The target was a ferritin/DPS domain-containing protein from Leptolyngbya ectocarpi.

Target sequence: MNGIKSMSNLSTLINGLIRVLASIVVLRAKVRCFIWSLGVSPKSMLKSLLDGDHHLLDHISDDLAEAINKRGGTIPCHYSQLLKLSSISEEEPSITAPKSVMDQLLADHQQVVRDLDFLIILLQQDNDQPIERLLQNLLERVNSGMLNLNQAISILNIQ

Starting minibinder sequence: VSLTPAERAFNEAKRDYRRLAREDDEGPGGASPEAQERLEEAARRFFARDDRFVEELQEEERRR

Structure prediction before any mutation:
Amino acid sequence: MNGIKSMSNLSTLINGLIRVLASIVVLRAKVRCFIWSLGVSPKSMLKSLLDGDHHLLDHISDDLAEAINKRGGTIPCHYSQLLKLSSISEEEPSITAPKSVMDQLLADHQQVVRDLDFLIILLQQDNDQPIERLLQNLLERVNSGMLNLNQAISILNIQ
Amino acid sequence: VSLTPAERAFNEAKRDYRRLAREDDEGPGGASPEAQERLEEAARRFFARDDRFVEELQEEERRR
């Protein structure tokens, strides 16, 4: 149990950020693939909400990469390696309704929130205010993406 | 080709963490104190246990 607290705090931070980055990369790809699956003429509001979440995840990944690089970390940039590190699974929904796919994407966002919450707790003892502010900001932005997804689910239920 | 000990430890810790997190979402009322403690322990193992694997991947990338 105490091994987490007795390790190099910089190494723990960098490795944690890399894991979150890997999950964000996978989640962003899943959101994009769902957008593609909506066909040629998706409803404009649904597509707009999903594009918004996709762009949010893209910016989160850039902010994570910058934080890792500034601290001397080296991001493994092969997709096979990022998939291994990710808490987000690439499991395809088989023949499922769009709402079922959206529920899976929402659960994936919840997993990222859980990872961020724990990483914040783990790193509070490091007293790194810039990284704590970064992680809190990322947490808020992922939660905002989940609001976009909930709105999109409401649209699917009406339409 | 067999996985390295670091990758096996990482996979085991990730599997446990994700399973307990999913059970917390689906379970009765979510968060009994015992279930929360198990999830926190699994998370600590996952984030601590994969230092070797993540470090191996970083070193590999640096050699490219």
């Amino acid at each position: 149990m105490n091994g987490i607290k007795s390790m190099s705090n910089l190494s723990t931070l960098i490795n944690g950020l890399i894991r979150v980055l890997a999950s964000i990369v996978v989640l962003r790809a899943k959101v994009r693939c769902f957008i593609w699956s909506l066909g040629v003429s998706p409803k404009s509001m649904l597509k707009s909400l999903l594009d918004g979440d996709h762009h949010l995840l893209d910016h989160i990944s850039d902010d994570l990469a910058e934080a890792i690089n500034k601290r001397g970390g080296t991001i493994p940039c092969h997709y096979s390696q990022l998939l291994k590190l990710s808490s987000i699974s690439e499991e395809e929904p088989s023949i499922t309704a769009p709402k079922s796919v959206m529920d899976q994407l929402l659960a994936d966002h919840q997993q990222v929130v859980r990872d961020l919450d724990f990483l914040i707790i783990l790193l509070q003892q490091d007293n790194d205010q810039p990284i704590e502010r970064l992680l809190q900001n990322l947490l808020e932005r992922v939660n905002s993406g989940m609001l976009n997804l909930n709105q999109a689910i409401s649209i699917l239920n009406i339409q | 080709v067999s996985l390295t000990p670091a990758e096996r430890a990482f996979n085991e810790a990730k599997r446990d963490y994700r399973r307990l997190a999913r059970e917390d979402d689906e379970g009765p009322g979510g968060a009994s104190p015992e279930a929360q403690e198990r999830l926190e322990e699994a998370a600590r193992r996952f984030f601590a246990r994969d230092d070797r694997f993540v470090e191996e991947l970083q070193e590999e990338e640096r050699r490219r």

All structures and effects on binding were computed predictions, not laboratory measurements.

The first mutant combined Phe46→Val and Gln58→Leu in the binder. Phe46, on helix 2, lay against target Arg19, while Gln58, on helix 3, touched target Ile18 and hydrogen-bonded to Asn15 and the Thr74 backbone. The pair was predicted to impair binding severely, and no reliable pose emerged. Losing either the aromatic surface or the amide's hydrogen bonds could have been responsible, and the starting design remained the parent sequence.

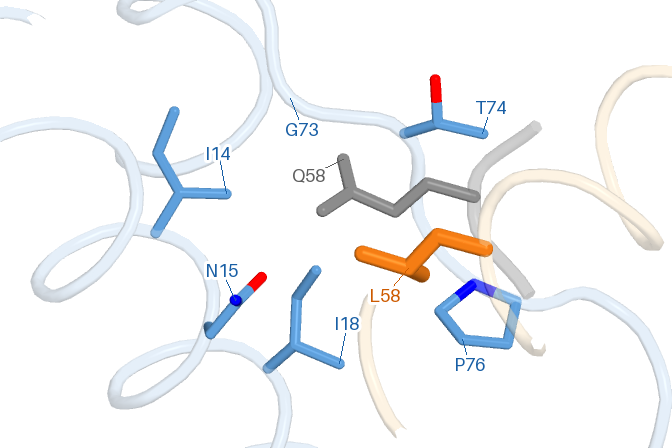
Gln58→Leu, with the old side chain gray, the new one orange, and target Asn15, Ile18, Thr74 and their neighbors blue. Each close-up shows one of several predicted models, with close polar atoms joined by dashes; the discussion ignores those that don't recur across predictions.

Asp51→Ser changed a helix 3 residue that hydrogen-bonded to target Asn15. This mutant was a better predicted binder and became the parent sequence. Serine kept the bond and also nestled against Asn15, and the backbone of binder Asp50 gained a hydrogen bond to target Arg19. A small, neutral hydroxyl probably fitted here more easily than a carboxylate.

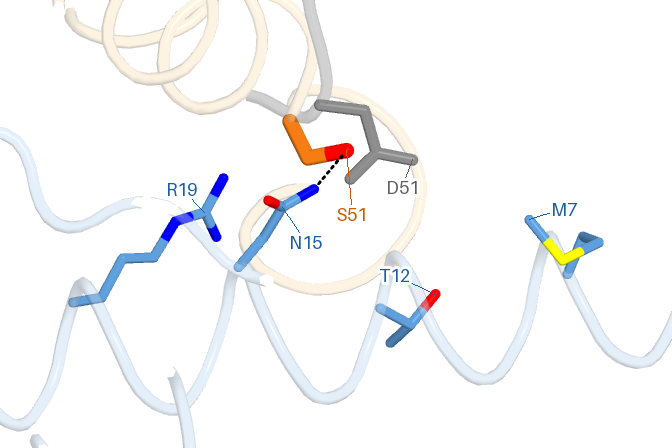
Asp51→Ser beside target Thr12, Asn15 and Arg19.

Next came Phe53→Thr with Arg64→Tyr. Phe53, on helix 3, covered target Lys84 and Leu85, and the terminal Arg64 hydrogen-bonded to target His78. The mutant was expected to be a much weaker binder. It could not be placed on the target with confidence; threonine may have been too small to replace the ring, although the two changes were not separated.

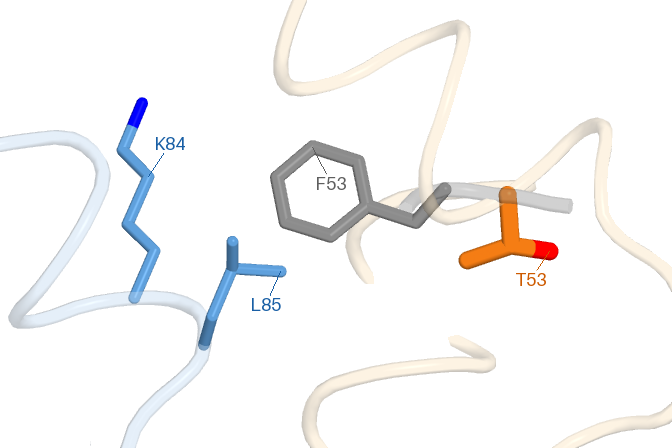
Phe53→Thr with target Lys84 and Leu85.

Phe10→Tyr, Asp50→Ala and Leu57→Gln were tried together. Phe10, on helix 1, touched target Arg19 and Leu85, the loop residue Asp50 made its backbone bond to Arg19, and Leu57, on helix 3, sat among target Pro76, Gln81 and Leu85. The result was far inferior by the score, with no dependable pose. Adding polar groups at two greasy contacts was one plausible cause.

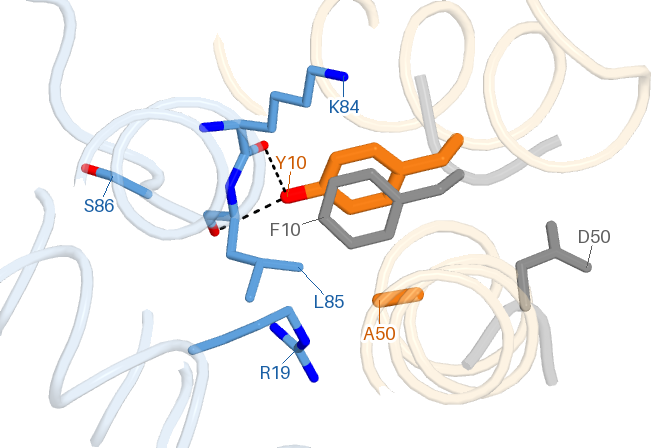
Phe10→Tyr and Asp50→Ala near target Arg19, Lys84 and Leu85.

Phe10→Trp altered the same contact with target Arg19 and Leu85, alongside Ala48→Gly at a helix 2 position that grazed target Thr12. This was a far poorer predicted binder, and its placement was uncertain. The indole may have been too bulky, or glycine may have loosened the helix.

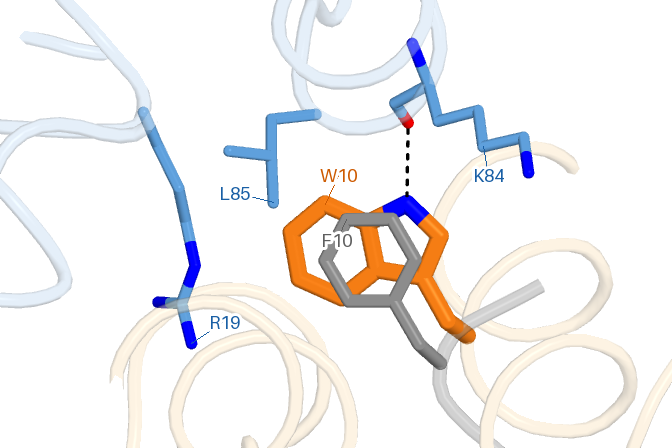
Phe10→Trp with target Arg19, Lys84 and Leu85.

Tyr17→Arg replaced a helix 1 residue that hydrogen-bonded to target Gln111 and Asp115 and leaned on Phe118. This single change was predicted to impair binding greatly. Arginine only brushed target Ser87, and the contacts gained with binder Ser51 disappeared. A positive charge near target Asp115 was apparently no substitute for a rigid ring carrying a hydroxyl.

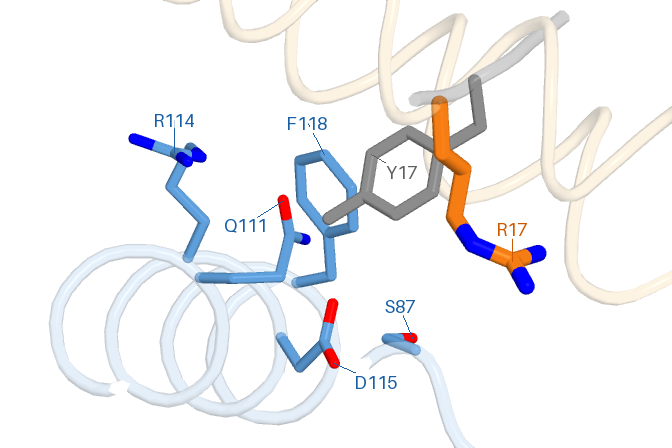
Tyr17→Arg with target Ser87, Gln111, Asp115 and Phe118.

Ala21→Gly was then paired with Gln58→Leu. Ala21, on helix 1, touched target Arg114, and Gln58 bridged target Asn15 and Thr74. The mutant was expected to be a weaker binder. The Gly21 backbone hydrogen-bonded to Arg114, while Leu58 lay against target Pro76 without either of glutamine's hydrogen bonds. Their loss likely mattered, though added flexibility from glycine could have contributed.

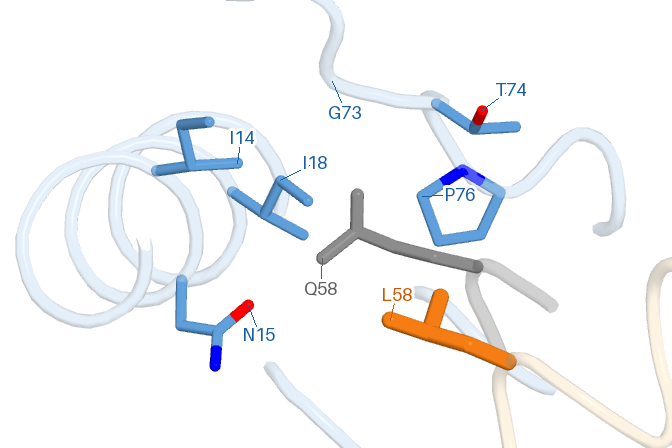
Gln58→Leu among target Asn15, Ile18, Thr74 and Pro76.

Glu61→Asp shortened a helix 3 side chain that ran along target Thr74 and Pro76. By the score, it was far inferior to the parent sequence. Aspartate hydrogen-bonded to target Gln81 and the Cys77 backbone, but binder Val54 left target Ile18 and Arg19, and binder Gln58 lost its bond to target Asn15. The new bonds seemed to come at the price of shifting helix 3.

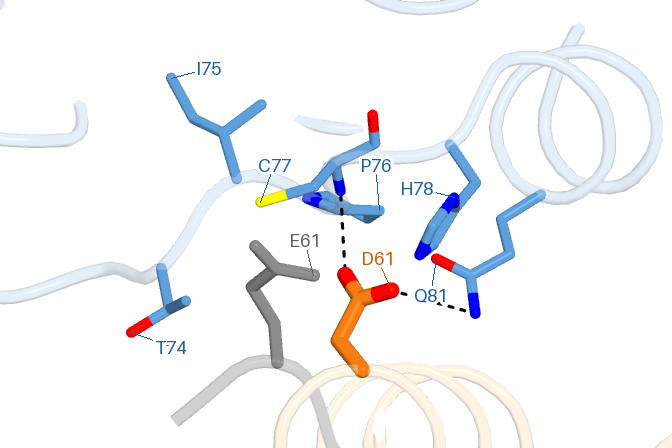
Glu61→Asp with target Thr74, Pro76, Cys77 and Gln81.

Phe46→Ile and Leu57→Arg changed the ring against target Arg19 and the leucine among target Pro76, Gln81 and Leu85. A much poorer predicted binder resulted, without a trustworthy pose. Arginine would have brought charge into a largely nonpolar patch, and isoleucine lacked the flat aromatic face; either might have been to blame.

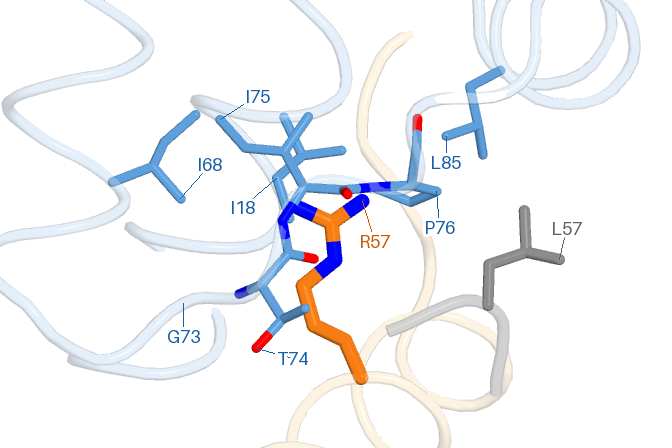
Leu57→Arg, with the mutant laid onto the parent's pose, near target Ile18, Pro76 and Leu85.

Asp24→Arg and Ala48→Val involved two peripheral positions: Asp24, on helix 1, had no persistent partner, and Ala48 only skimmed target Thr12. Together they were predicted to improve binding, and both entered the parent sequence. Val48 reached target Leu122, and binder Tyr17 gained a bond to the target Asp115 backbone, although binder Phe10 and Asp50 lost interactions with target Arg19. The added nonpolar contact may have helped. Arg24 sat near the like-charged target Arg114, so its contacts did not explain the gain.

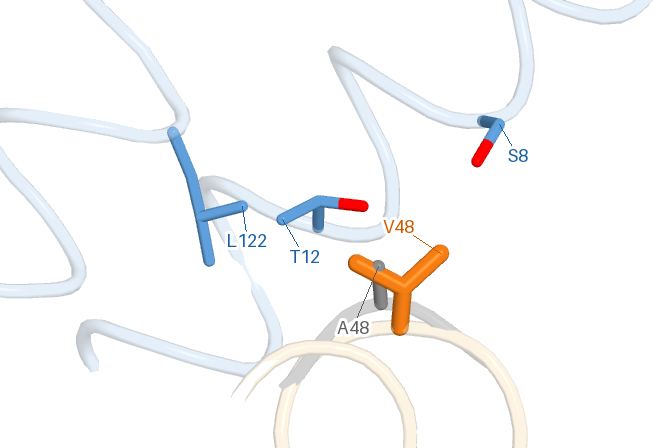
Ala48→Val with target Ser8, Thr12 and Leu122.

Asp50→Thr changed the loop residue, by now only in glancing contact with target Arg19. The mutant was expected to be a far weaker binder. Threonine touched target Asn15 and hydrogen-bonded to Arg19, but binder Phe46 lost its backbone bond to that arginine, and binder Phe47 and Val48 left target Asp115 and Leu122, respectively. The branched residue may have reshaped the loop and displaced helix 2.

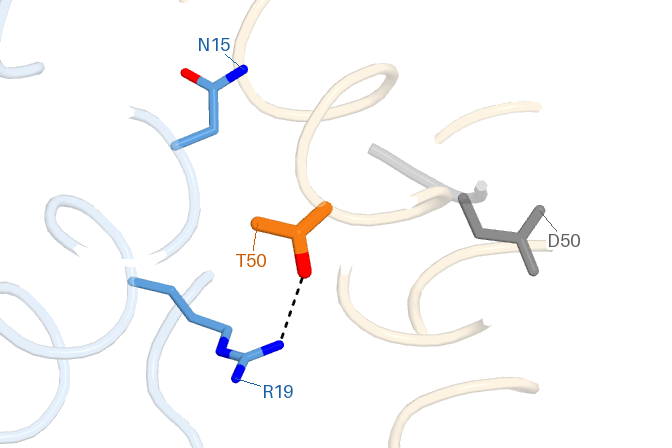
Asp50→Thr, with the old binder laid onto the new pose, beside target Asn15 and Arg19.

Another mutant carried Arg18→Lys, Glu40→Tyr and Phe46→Tyr. Arg18, on helix 1, hydrogen-bonded to the backbone of target Ser87; on helix 2, Glu40 scarcely reached target Phe118 and Phe46 rested on target Arg19. This was superior by the score and became the parent sequence. Lys18 preserved the Ser87 contacts, Tyr40 spread over target Ile121 and Leu122, and Tyr46 held Arg19 while adding a hydrogen bond to Ser87. Binder Arg44 took over from Val48 against Leu122. Either tyrosine offered a plausible benefit, but no change was tested alone.

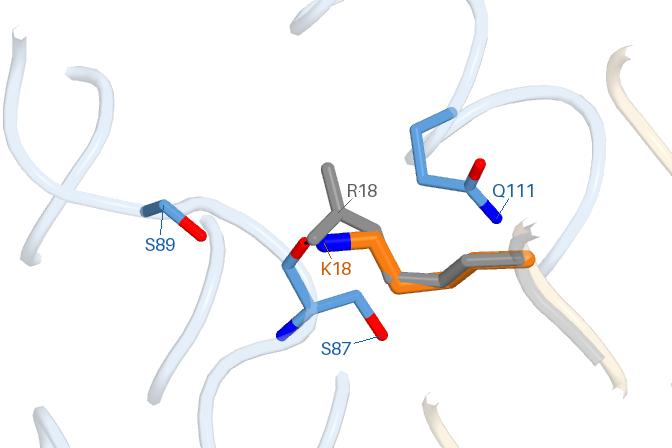
Arg18→Lys with target Ser87, Ser89 and Gln111.

Tyr17→Val was combined with Phe53→Tyr. Tyr17 hydrogen-bonded to target Arg114 and Asp115 and touched Phe118, while Phe53 covered target Lys84 and Leu85. The mutant was a poorer predicted binder. Tyr53 kept both contacts, whereas Val17 hardly reached Phe118 and made none of the hydrogen bonds, which pointed to position 17 as the likelier cause.

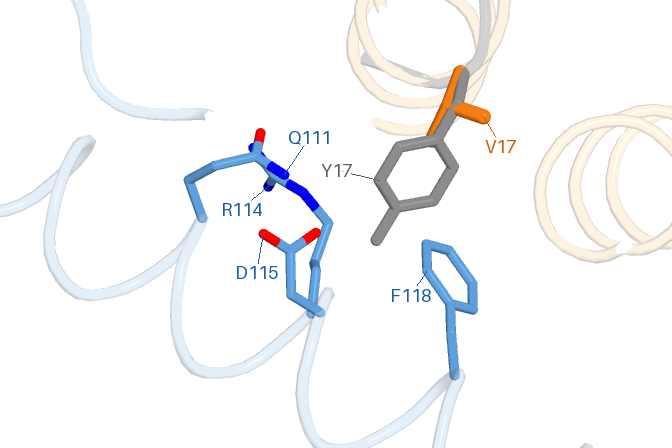
Tyr17→Val with target Gln111, Arg114, Asp115 and Phe118.

Glu37→Arg and Glu41→Ala replaced two helix 2 residues with no lasting target contact. Predicted binding was essentially unchanged, and the parent sequence was retained. Neither new residue engaged the target, which probably explained why the shift in charge mattered so little.

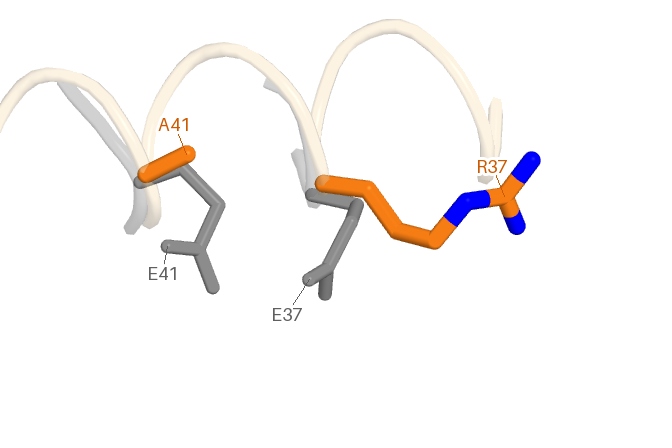
Glu37→Arg and Glu41→Ala, with no target residue close enough to draw.

Gln58→Asp changed the binder's link between target Asn15, Ile18 and Thr74. It was predicted to impair binding sharply. Aspartate found no stable partner, and despite some new contacts elsewhere, binder Glu7 lost its salt bridge to target Lys84 and binder Tyr46 its bond to target Ser87. The shorter carboxylate presumably lacked both glutamine's reach and its ability to donate hydrogen bonds.

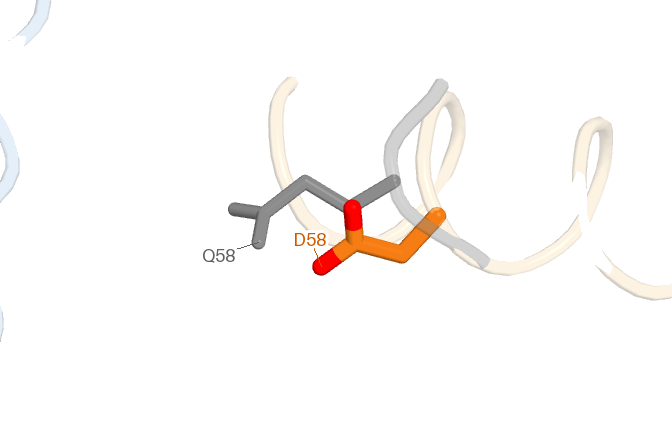
Gln58→Asp, with the old binder laid onto the new pose and no target residue near enough to draw.

Asp16→Glu, Phe47→Leu and Glu55→Asn were introduced together. Asp16, on helix 1, had no regular partner; Phe47, on helix 2, sat among target Arg19, Asp115, Phe118, Leu119 and Leu122; and Glu55, on helix 3, hydrogen-bonded to target Asn15. The mutant was greatly inferior by the score. Glu16 stayed unengaged, Leu47 lost Leu119 and held Arg19 only through a backbone bond, and Asn55 merely brushed target Ser11 and Asn15. Poorer filling of the hydrophobic patch, the lost Asn15 bond, or both could have accounted for it.

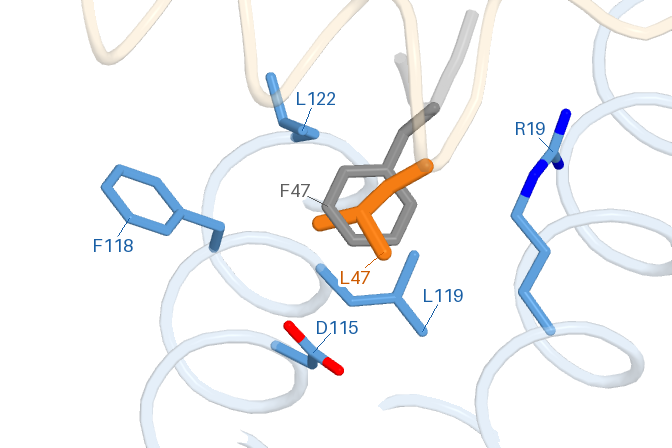
Phe47→Leu among target Arg19, Asp115, Phe118, Leu119 and Leu122.

The best design carried Arg18→Lys, Asp24→Arg, Glu40→Tyr, Phe46→Tyr, Ala48→Val and Asp51→Ser. It was expected to be a much stronger binder than the starting design, and its interface was predicted with confidence.

Final sequence: VSLTPAERAFNEAKRDYKRLARERDEGPGGASPEAQERLYEAARRYFVRDSRFVEELQEEERRR

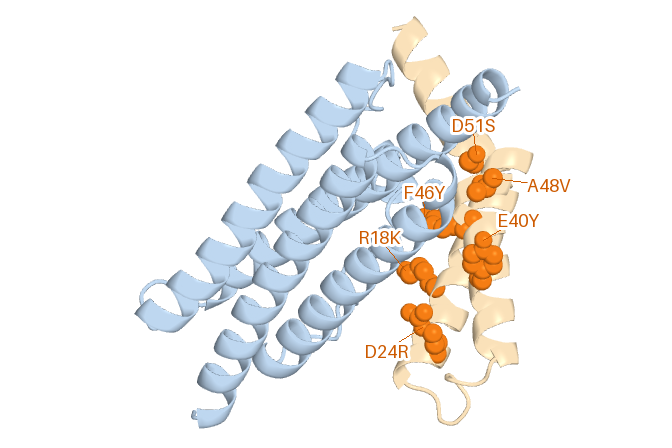
The final complex, with the target pale blue, the binder pale orange, and side chains that differ from the start as orange spheres.

Overall, the predictions favored aromatic residues against the target helix running from Arg114 to Leu122: binder Tyr17, supplying both a ring and hydrogen bonds, Phe47 in the hydrophobic patch, and possibly Tyr40 at its edge. They also favored a ring at binder position 46 against target Arg19, where tyrosine could reach Ser87 as well. Around target Leu85, the best design kept nonpolar Phe10, Phe53 and Leu57, although these were only changed in combinations. On binder helix 3, the preference was for a small, neutral Ser51 beside target Asn15, the Gln58 amide bridging target Asn15 and Thr74, and the full length of Glu61. The predictions argued against shortening those last two side chains, removing interface rings or putting threonine at loop position 50, and new hydrogen bonds did not compensate when they came with a disrupted interface nearby.